The target is the FAD assembly factor SdhE from an unclassified Leptolyngbya: MVTLELELHRWLTTVLRNNPTKVDIDDCLDLLGKLSQSEKQAFWIWLTQHDPNLKQWLTQQGQQRRAA

The starting binder is an antibody Fv: VH: QVQLKESGPGLVAPSQSLSITCTVSGFNLAGVHVHWVRQPPGKGLEWLGMIYPDGSTAYNSALKSRLSISKDNSKSQVFLKMNSLQTDDTAMYYCARSPGVGKRFYLKRVYWGQGTLVTVSA VL: DIVMTQSHKFMSTSVGDRVSITCKASQDVDNYLAWYQQKPGQSPKLLIYSASSRATGVPDRFTGSGSGTDFTFTISSVQAEDLAVYYCQQHYNGLITFGGGTKLELK

Modelled complex:
């Protein structure tokens, strides 16, 4: 079973590799924001287990963008 | 800032091959879709094809036998090759990028190059 | 291939008018439809994506509607800078086709 979580994780790590620009980060956040509520929940649970540092970083970027 | 710039030969003789380079900056090429689109003078837009983040490609079915799209992520360059040019291949050639994962497109931020004119004439 | 048809190649208008441009897909494209504006000598500019969502910085007078096969792009009150060619574009199934374009002209 190919999971959405694996596809998203591969894409995020590719886009965010080595000095992502603001456009790269905004594109990632916008695409994640278009996921359904259940898709977001499943992905956040998956990240807690498989890449907690990326989860923390993405959460921080989302908070910073909303505060702006 | 995001930039895409096409560089092509300008003038090409019929039956020859076209090579155009799209040089990009301001985003990670490895993580986006890049499209090639052409527009004959005074006419509409025609999609030629695209390259996915993983390097796989999709092409306009009418032109597929003549097209090849590739990229070099380390040079931030995308390449278009078109064989067997004829005079009706005269057009402005554009590259454009869009974000997305596989077939999940999110077109909110689509950026285009300025285009490069290719004239096919004897 | 999915064919996108814009039935009017030209539309004449005046500043302040409401204008609607139609686009018909040869098969169901759900909401995978975009509208682009192109002014002479310029690259196309995305105005509407996902049939009805405005791109960043696009004024409220530009709207899109429809789903499936029948789509409409509306300018609620035309301004002089809106005189351009407008294209619809589908991206259903990972392949892209454009409509033939509709040129908006001043009467």
């Amino acid at each position: 079973m190919v999971t959405l979580e694996l596809e998203l994780h591969r894409w995020l790590t590719t886009v965010l590799r080595n000095n992502p620009t603001k456009v790269d980060i905004d594109d990632c956040l916008d695409l994640l924001g278009k996921l359904s509520q259940s898709e977001k929940q499943a992905f956040w649970i998956w990240l807690t287990q498989h890449d907690p540092n990326l989860k923390q970083w993405l959460t921080q970027q989302g908070q910073q963008r909303r505060a702006a | 800032q995001v930039q895409l710039k096409e560089s092509g030969p300008g003038l090409v003789a019929p039956s020859q091959s076209l090579s155009i380079t799209c040089t990009v900056s301001g985003f990670n090429l490895a993580g986006v879709h890049v499209h090639w689109v052409r527009q004959p003078p005074g006419k509409g837009l025609e999609w030629l094809g695209m390259i996915y983040p993983d390097g796989s490609t999709a092409y306009n079915s009418a032109l597929k036998s003549r097209l090849s799209i590739s990229k070099d992520n380390s040079k931030s360059q995308v390449f278009l090759k078109m064989n067997s040019l004829q005079t009706d291949d005269t057009a402005m050639y554009y590259c454009a990028r869009s974000p997305g994962v596989g077939k999940r497109f999110y077109l909110k931020r689509v950026y285009w190059g300025q285009g490069t004119l290719v004239t096919v004439s004897a | 291939d999915i064919v996108m048809t814009q039935s009017h190649k030209f539309m004449s208008t005046s500043v302040g008018d409401r204008v609607s441009i139609t686009c018909k897909a040869s098969q169901d494209v759900d909401n995978y439809l975009a509208w682009y504006q192109q002014k002479p000598g310029q690259s196309p500019k995305l105005l509407i994506y996902s049939a009805s969502s405005r791109a960043t910085g696009v004024p409220d007078r530009f709207t899109g509607s429809g789903s499936g096969t029948d789509f409409t792009f509306t300018i609620s009150s035309v301004q002089a800078e809106d005189l351009a060619v407008y294209y619809c574009q589908q991206h259903y199934n990972g392949l892209i086709t454009f409509g033939g374009g509709t040129k908006l002209e001043l009467k």

The site is mostly helical, with a hydrophobic patch formed by Trp11, Val15 and Leu31 beside an acidic stretch of Asp24, Asp26, Asp27 and Asp30. CDR-H1 hydrogen-bonds to Trp11, Thr14, Val15, Thr21 and Asp24, while CDR-H3 covers Trp11 and Leu31 and pairs its arginines with Asp27, Asp30 and Glu39.

Every structure and effect described here comes from computational prediction, with nothing measured. Numbering is sequential along each chain. Antibody residues are marked heavy or light, and unmarked residues belong to SdhE. Each mutant is built on and compared with the template, the best design so far.

The first mutant combines heavy N28Q, G31M and R104V. Heavy Asn28 hydrogen-bonds to the backbone of Thr14 and Val15, the heavy Gly31 backbone bonds to Trp11, and heavy Arg104 pairs with Glu39. Predicted binding is sharply reduced, and the antibody cannot be placed with confidence. Longer side chains may spoil the close fit of CDR-H1, though the loss of the arginine could also contribute.

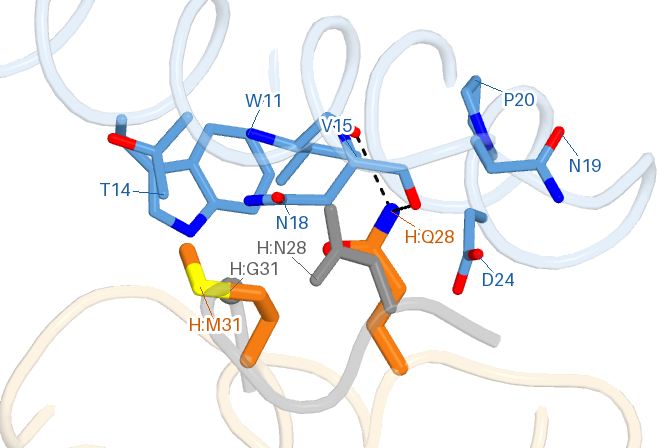
Heavy N28Q and G31M near Trp11, Thr14, Val15 and Asp24, with old side chains gray, new ones orange and target residues blue. In every panel, a dashed line is a polar contact in that particular model; the discussion ignores those that don't recur across predictions.

Heavy R97K, Y106S and Y111W all fall in CDR-H3. Heavy Arg97 forms a salt bridge with Asp27, heavy Tyr106 lies against Asp30, Leu31 and Lys34, and heavy Tyr111 grazes Val23. The result is a large reduction in predicted binding, with no reliable pose. Lysine keeps the charge but may miss arginine's hydrogen-bond geometry, and serine gives up most of the ring's packing surface.

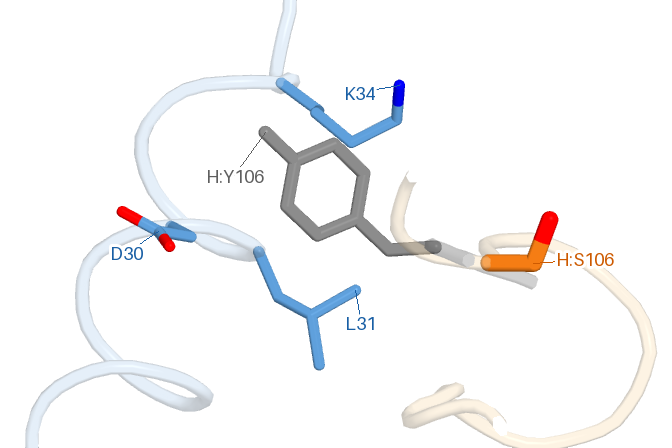
Heavy Y106S beside Asp30, Leu31 and Lys34.

Heavy N28D and R97M replace the amide that bonds to Thr14 and Val15 and the arginine that pairs with Asp27. Predicted binding is greatly reduced. There is no dependable complex to inspect, but aspartate cannot donate hydrogen bonds to backbone carbonyls, and both substitutions make the antibody more negative opposite an acidic surface.

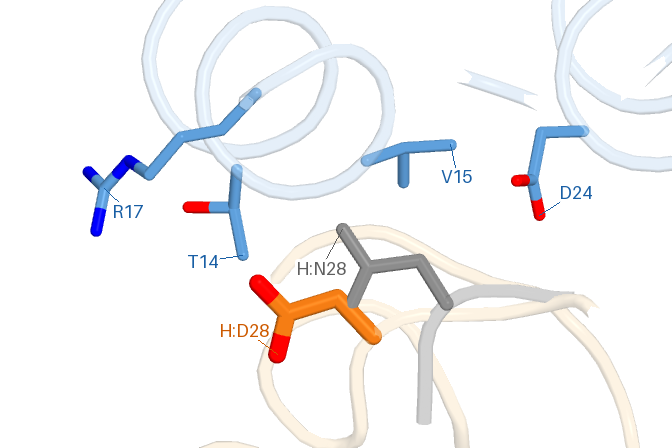
Heavy N28D laid onto the template's pose, with Thr14, Val15, Arg17 and Asp24.

Heavy R104K and Y106V alter the partner of Glu39 and the ring resting on Asp30, Leu31 and Lys34. Predicted binding is essentially unchanged, and the template stays. The lysine only brushes Leu31, Leu35 and Glu39, while the valine still meets Asp30 and Leu31. Apparently neither a firm salt bridge to Glu39 nor this aromatic ring is essential.

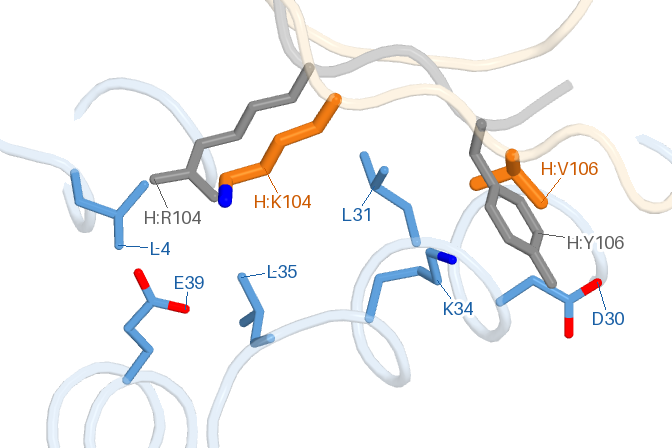
Heavy Y106V and R104K with Asp30, Leu31, Lys34, Leu35 and Glu39.

Next, heavy V101L is paired with light D30S. Heavy Val101 sits against Glu7, Trp11 and Leu31, whereas light Asp30 has no consistent contact with SdhE. Predicted binding is improved, and both substitutions enter the template. The leucine keeps the valine's partners and also reaches Leu8. Fuller coverage of the hydrophobic patch is the likely reason, although removing a negative charge from the light chain may help too.

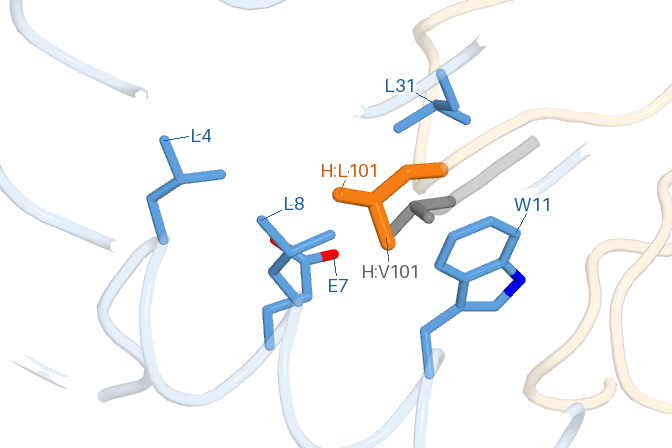
Heavy V101L among Leu4, Glu7, Leu8, Trp11 and Leu31.

Heavy G31A, P53I and P99F change the glycine bonded to Trp11, a CDR-H2 proline at the edge of that same tryptophan, and a CDR-H3 proline resting on Asp27. Together they strongly reduce predicted binding and leave the pose uncertain. Added bulk and altered loop shape are both plausible causes, since glycine and proline each have unusual backbone preferences.

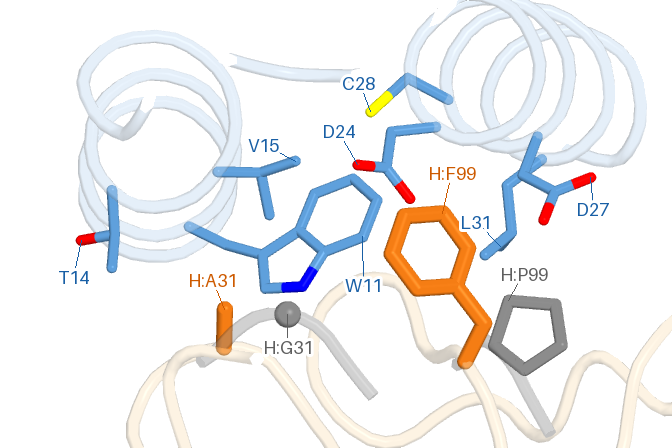
Heavy P99F and G31A near Trp11, Val15, Asp27 and Leu31.

Heavy P53L and K108I replace residues in glancing contact with Trp11 and Asp30, respectively. Predicted binding is much reduced, and the antibody shifts on the target. Heavy Leu53 finds no lasting partner, heavy Ile108 meets Leu31, and heavy Phe105 settles on Leu31 and Leu35. Heavy Pro99 moves from Asp27 to Trp11, and heavy Tyr106 leaves Asp30 and Lys34. The new hydrophobic contacts seem not to compensate for the disturbed arrangement.

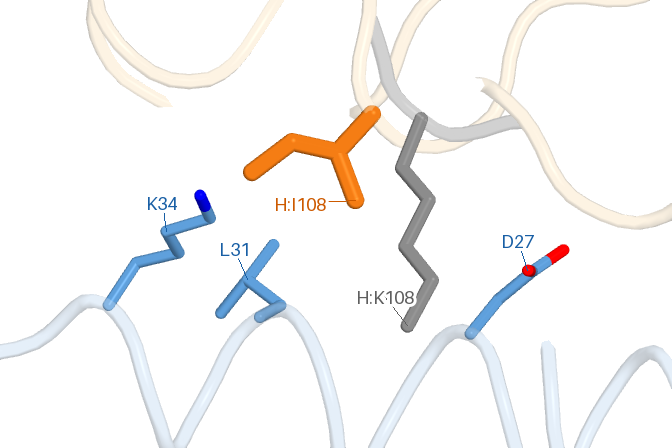
Heavy K108I near Asp27, Leu31 and Lys34, with the template laid onto the new pose.

Heavy K108I is tried again, now with heavy P99L. In the template, the lysine skims Asp30 and the proline contacts Asp27. This pair improves predicted binding and is carried forward. Heavy Leu99 spans Asp27 and Leu31, and heavy Ile108 lies against Asp30 and Lys34, while heavy Tyr106 gives up Asp30. The gain probably comes from covering Leu31 and the carbon portions of the charged side chains. Since the isoleucine is accommodated here, the preceding loss more likely involved heavy P53L, alone or in combination.

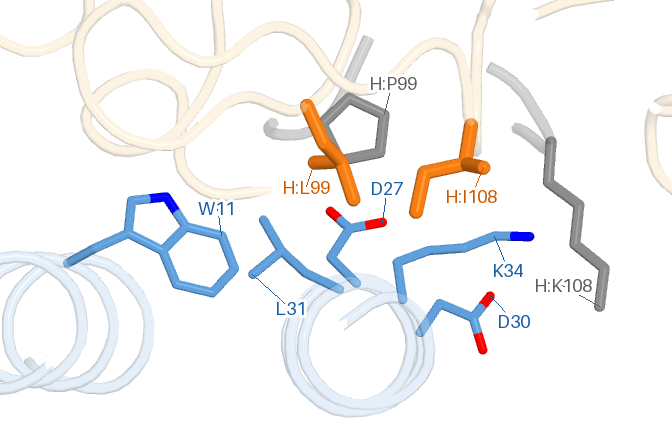
Heavy K108I and P99L with Trp11, Asp27, Asp30, Leu31 and Lys34.

The following mutant carries heavy G100A and R109L. Heavy Gly100 now lightly touches Trp11 and Leu31, and heavy Arg109 rests on Asp26 while forming salt bridges with Asp27 and Asp30. Predicted binding is severely reduced, and no clear docking emerges. Leucine cannot balance the aspartates' charge, and even a methyl group in place of the glycine's hydrogen might crowd the loop.

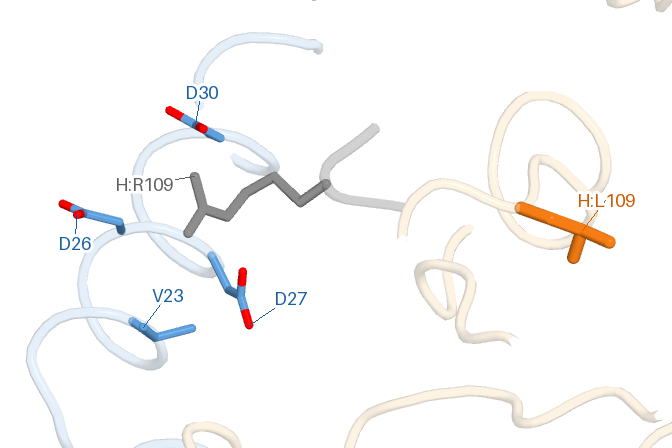
Heavy R109L placed on the template's pose, with Val23, Asp26, Asp27 and Asp30.

Heavy A58S, heavy L107M and light H91Y involve residues with no persistent contact with SdhE. Predicted binding is improved, so all three join the template. The new side chains make no steady contact either, and the interface does not explain the gain.

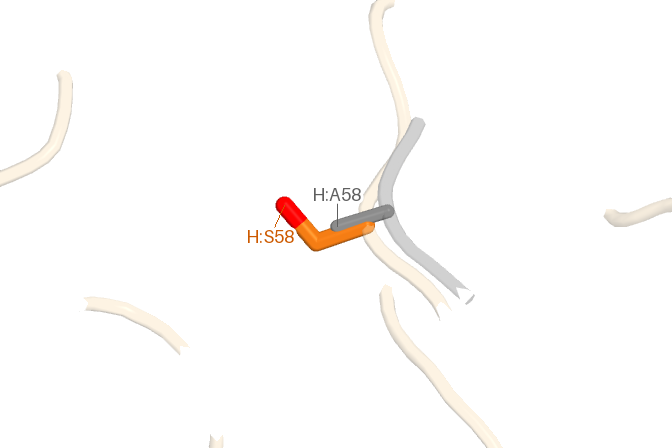
Heavy A58S, with no target residue close enough to draw.

Heavy G31A and L99Q change the glycine bonded to Trp11 and the leucine spanning Asp27 and Leu31. Here predicted binding is greatly reduced. The alanine keeps the backbone bond and adds contact with Val15, and the glutamine hydrogen-bonds to Asp27. However, the glutamine does not cover Leu31, and heavy Arg109 loses its contact with Asp26. New hydrogen bonds may not repay the cost of stripping water from an amide and giving up hydrophobic packing, though the alanine could share the blame.

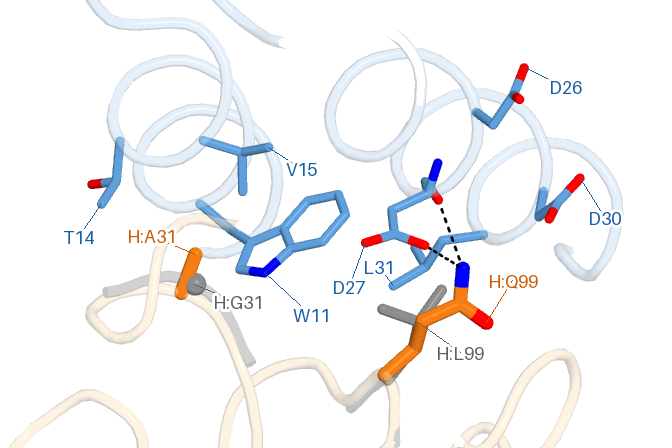
Heavy L99Q and G31A with Trp11, Val15, Asp26, Asp27 and Leu31.

Heavy F27S and R104S replace a ring that grazes Thr21, Val23 and Asp24 and the arginine paired with Glu39. A large reduction in predicted binding follows. Heavy Ser27 sits against Val23, while heavy Ser104 has no stable partner. Because the earlier lysine mutant managed without a firm Glu39 bridge, the cause may be the complete loss of that positive charge, or of the phenylalanine's support for CDR-H1.

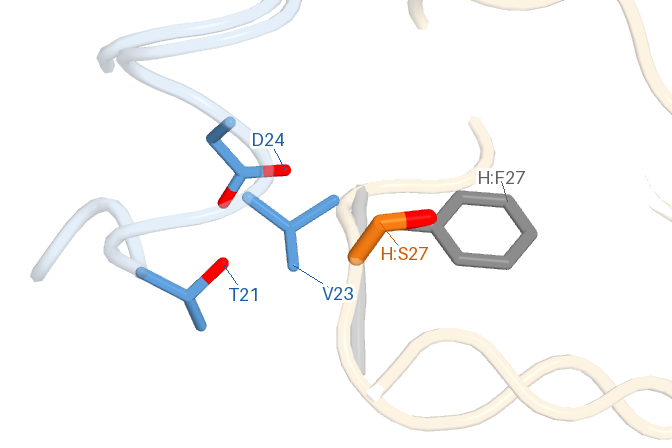
Heavy F27S beside Thr21, Val23 and Asp24.

Heavy A30S, G31V and R97S affect a faint contact with Thr14, the backbone bond to Trp11 and a salt bridge to Asp27, respectively. Predicted binding is sharply reduced, with no trustworthy pose. Serine lacks the arginine's reach and charge, and a branched valine may fit poorly where glycine approached the helix.

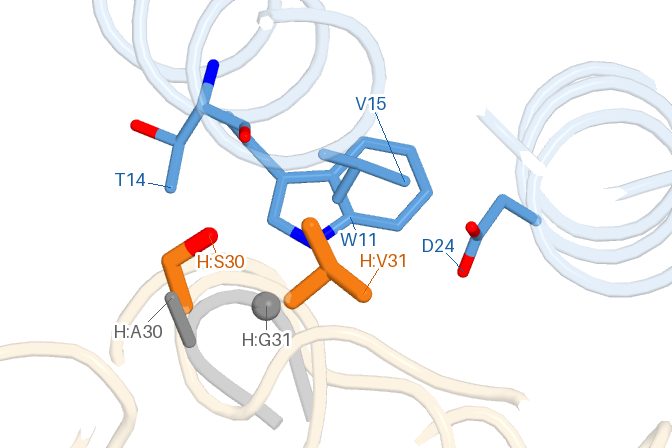
Heavy G31V and A30S overlaid on the template's pose, near Trp11, Thr14 and Val15.

Heavy A30Y and G100L enlarge an alanine that just reaches Thr14 and a glycine that skims Trp11 and Leu31. They reduce predicted binding substantially. The tyrosine lies against Thr14 and Asn18, but heavy Asn28 trades its bond to the Thr14 backbone for bonds to the Asn18 backbone and Asp24. Heavy Leu100 finds no steady contact, heavy Leu99 loses Leu31, and heavy Leu101 loses Glu7. The extra bulk appears to displace neighbors that were already well seated.

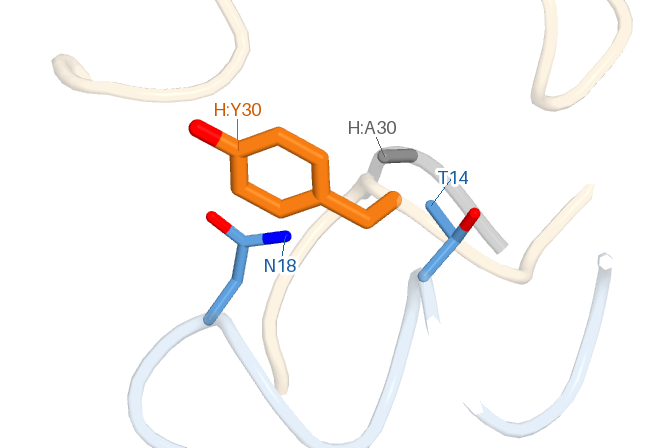
Heavy A30Y with Thr14 and Asn18.

In heavy N28G, R97Q and G100Y, the outgoing residues are the asparagine bonded to Thr14, Val15 and Asp24, the arginine on Asp27, and the glycine beside Trp11 and Leu31. Predicted binding is strongly reduced, and the antibody's placement becomes uncertain. Lost side-chain hydrogen bonds, lost charge and crowding could each be responsible.

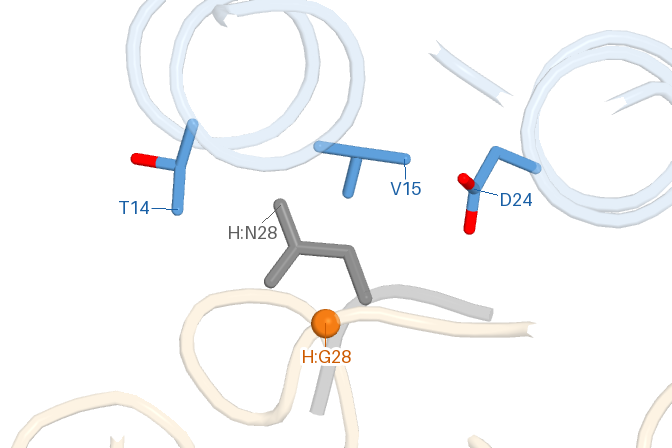
Heavy N28G set on the template's pose, with Thr14, Val15 and Asp24.

Light V29I and I96L exchange aliphatic residues in CDR-L1 and CDR-L3, neither in regular contact with SdhE. They leave predicted binding about unchanged and are not kept. The replacements also make no regular contact, as one might expect of conservative changes outside the interface.

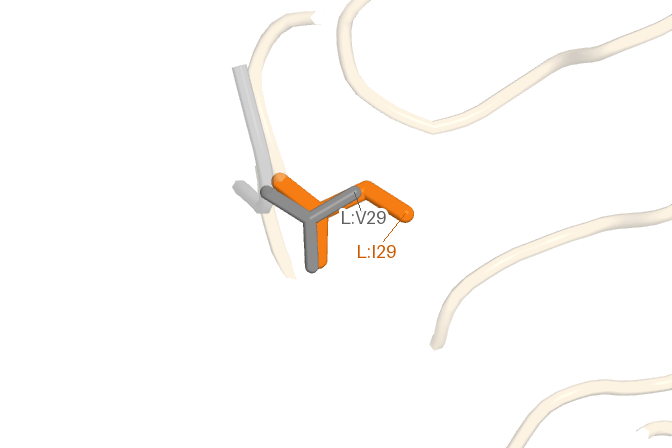
Light V29I, with no target residue near enough to show.

Heavy L99Y and R109N replace the leucine on Asp27 and Leu31 and the arginine bridging Asp27 and Asp30. Predicted binding is greatly reduced, without a convincing pose. Asparagine is probably too short and too neutral for the aspartate cluster, and tyrosine may be too large for the leucine's space.

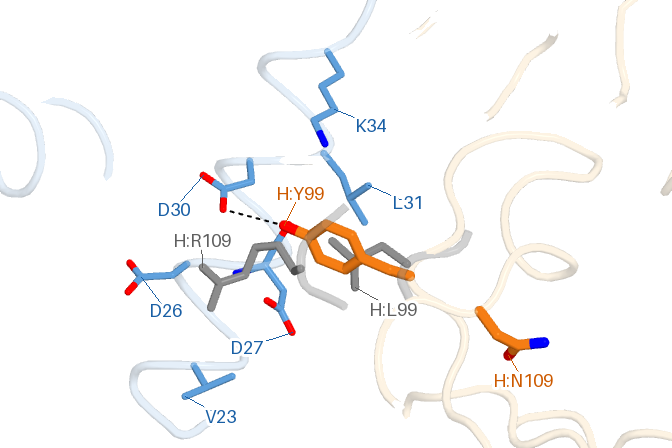
Heavy L99Y and R109N near Asp26, Asp27, Asp30 and Leu31.

Heavy R97L and L101G change an arginine paired with Asp27 and the leucine that now contacts Glu7, Leu8 and Trp11. This mutant shows severely reduced predicted binding and cannot be positioned reliably. It removes a charged partner and a hydrophobic one at once, so their contributions cannot be separated.

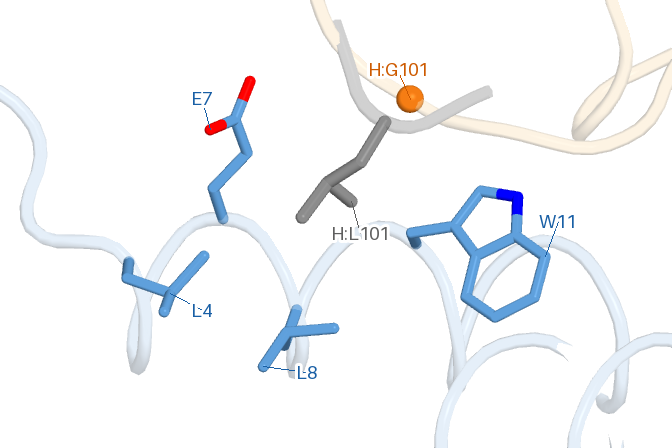
Heavy L101G superposed on the template's pose, with Leu4, Glu7, Leu8 and Trp11.

The best design overall is the resulting template: VH: QVQLKESGPGLVAPSQSLSITCTVSGFNLAGVHVHWVRQPPGKGLEWLGMIYPDGSTSYNSALKSRLSISKDNSKSQVFLKMNSLQTDDTAMYYCARSLGLGKRFYMIRVYWGQGTLVTVSA VL: DIVMTQSHKFMSTSVGDRVSITCKASQDVSNYLAWYQQKPGQSPKLLIYSASSRATGVPDRFTGSGSGTDFTFTISSVQAEDLAVYYCQQYYNGLITFGGGTKLELK

It carries heavy A58S, P99L, V101L, L107M and K108I with light D30S and H91Y. Its predicted binding is greatly improved over the start, and its interface is confidently modelled. The heavy chain supplies nearly all of that interface, with light Tyr49 lying against Lys34 and hydrogen-bonding to it.

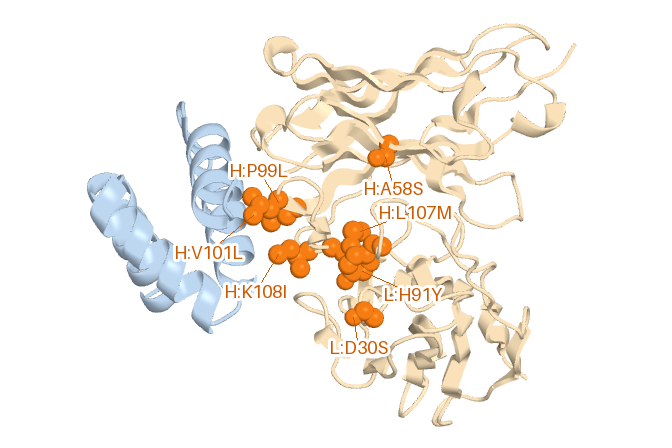
The final complex, with SdhE pale blue, the antibody pale orange and side chains that differ from the start as orange spheres.

Against this face of SdhE, the predictions favor positive charge at the aspartates and medium-sized aliphatic side chains alongside it. That means arginine at heavy 97 and 109 for Asp27 and Asp30, leucine at heavy 99 over Leu31, leucine at heavy 101 against Leu8 and Trp11, and isoleucine at heavy 108 along Asp30 and Lys34. They also favor keeping heavy Asn28 to bond to the target's backbone, and glycine at heavy 31 and 100 where the loops pass Trp11. There is more latitude at heavy 104 and 106, where lysine and valine together are tolerated.

The predictions disfavor mutants that remove the central arginines, enlarge those glycines, put a polar or aromatic residue at heavy 99, or replace heavy Phe27 or Pro53, despite their slight contact with the target. Every mutant carries several substitutions, so each preference is an inference. Across them, predicted binding benefits when added packing leaves the CDR-H1 hydrogen bonds, the central salt bridges and the overall pose in place.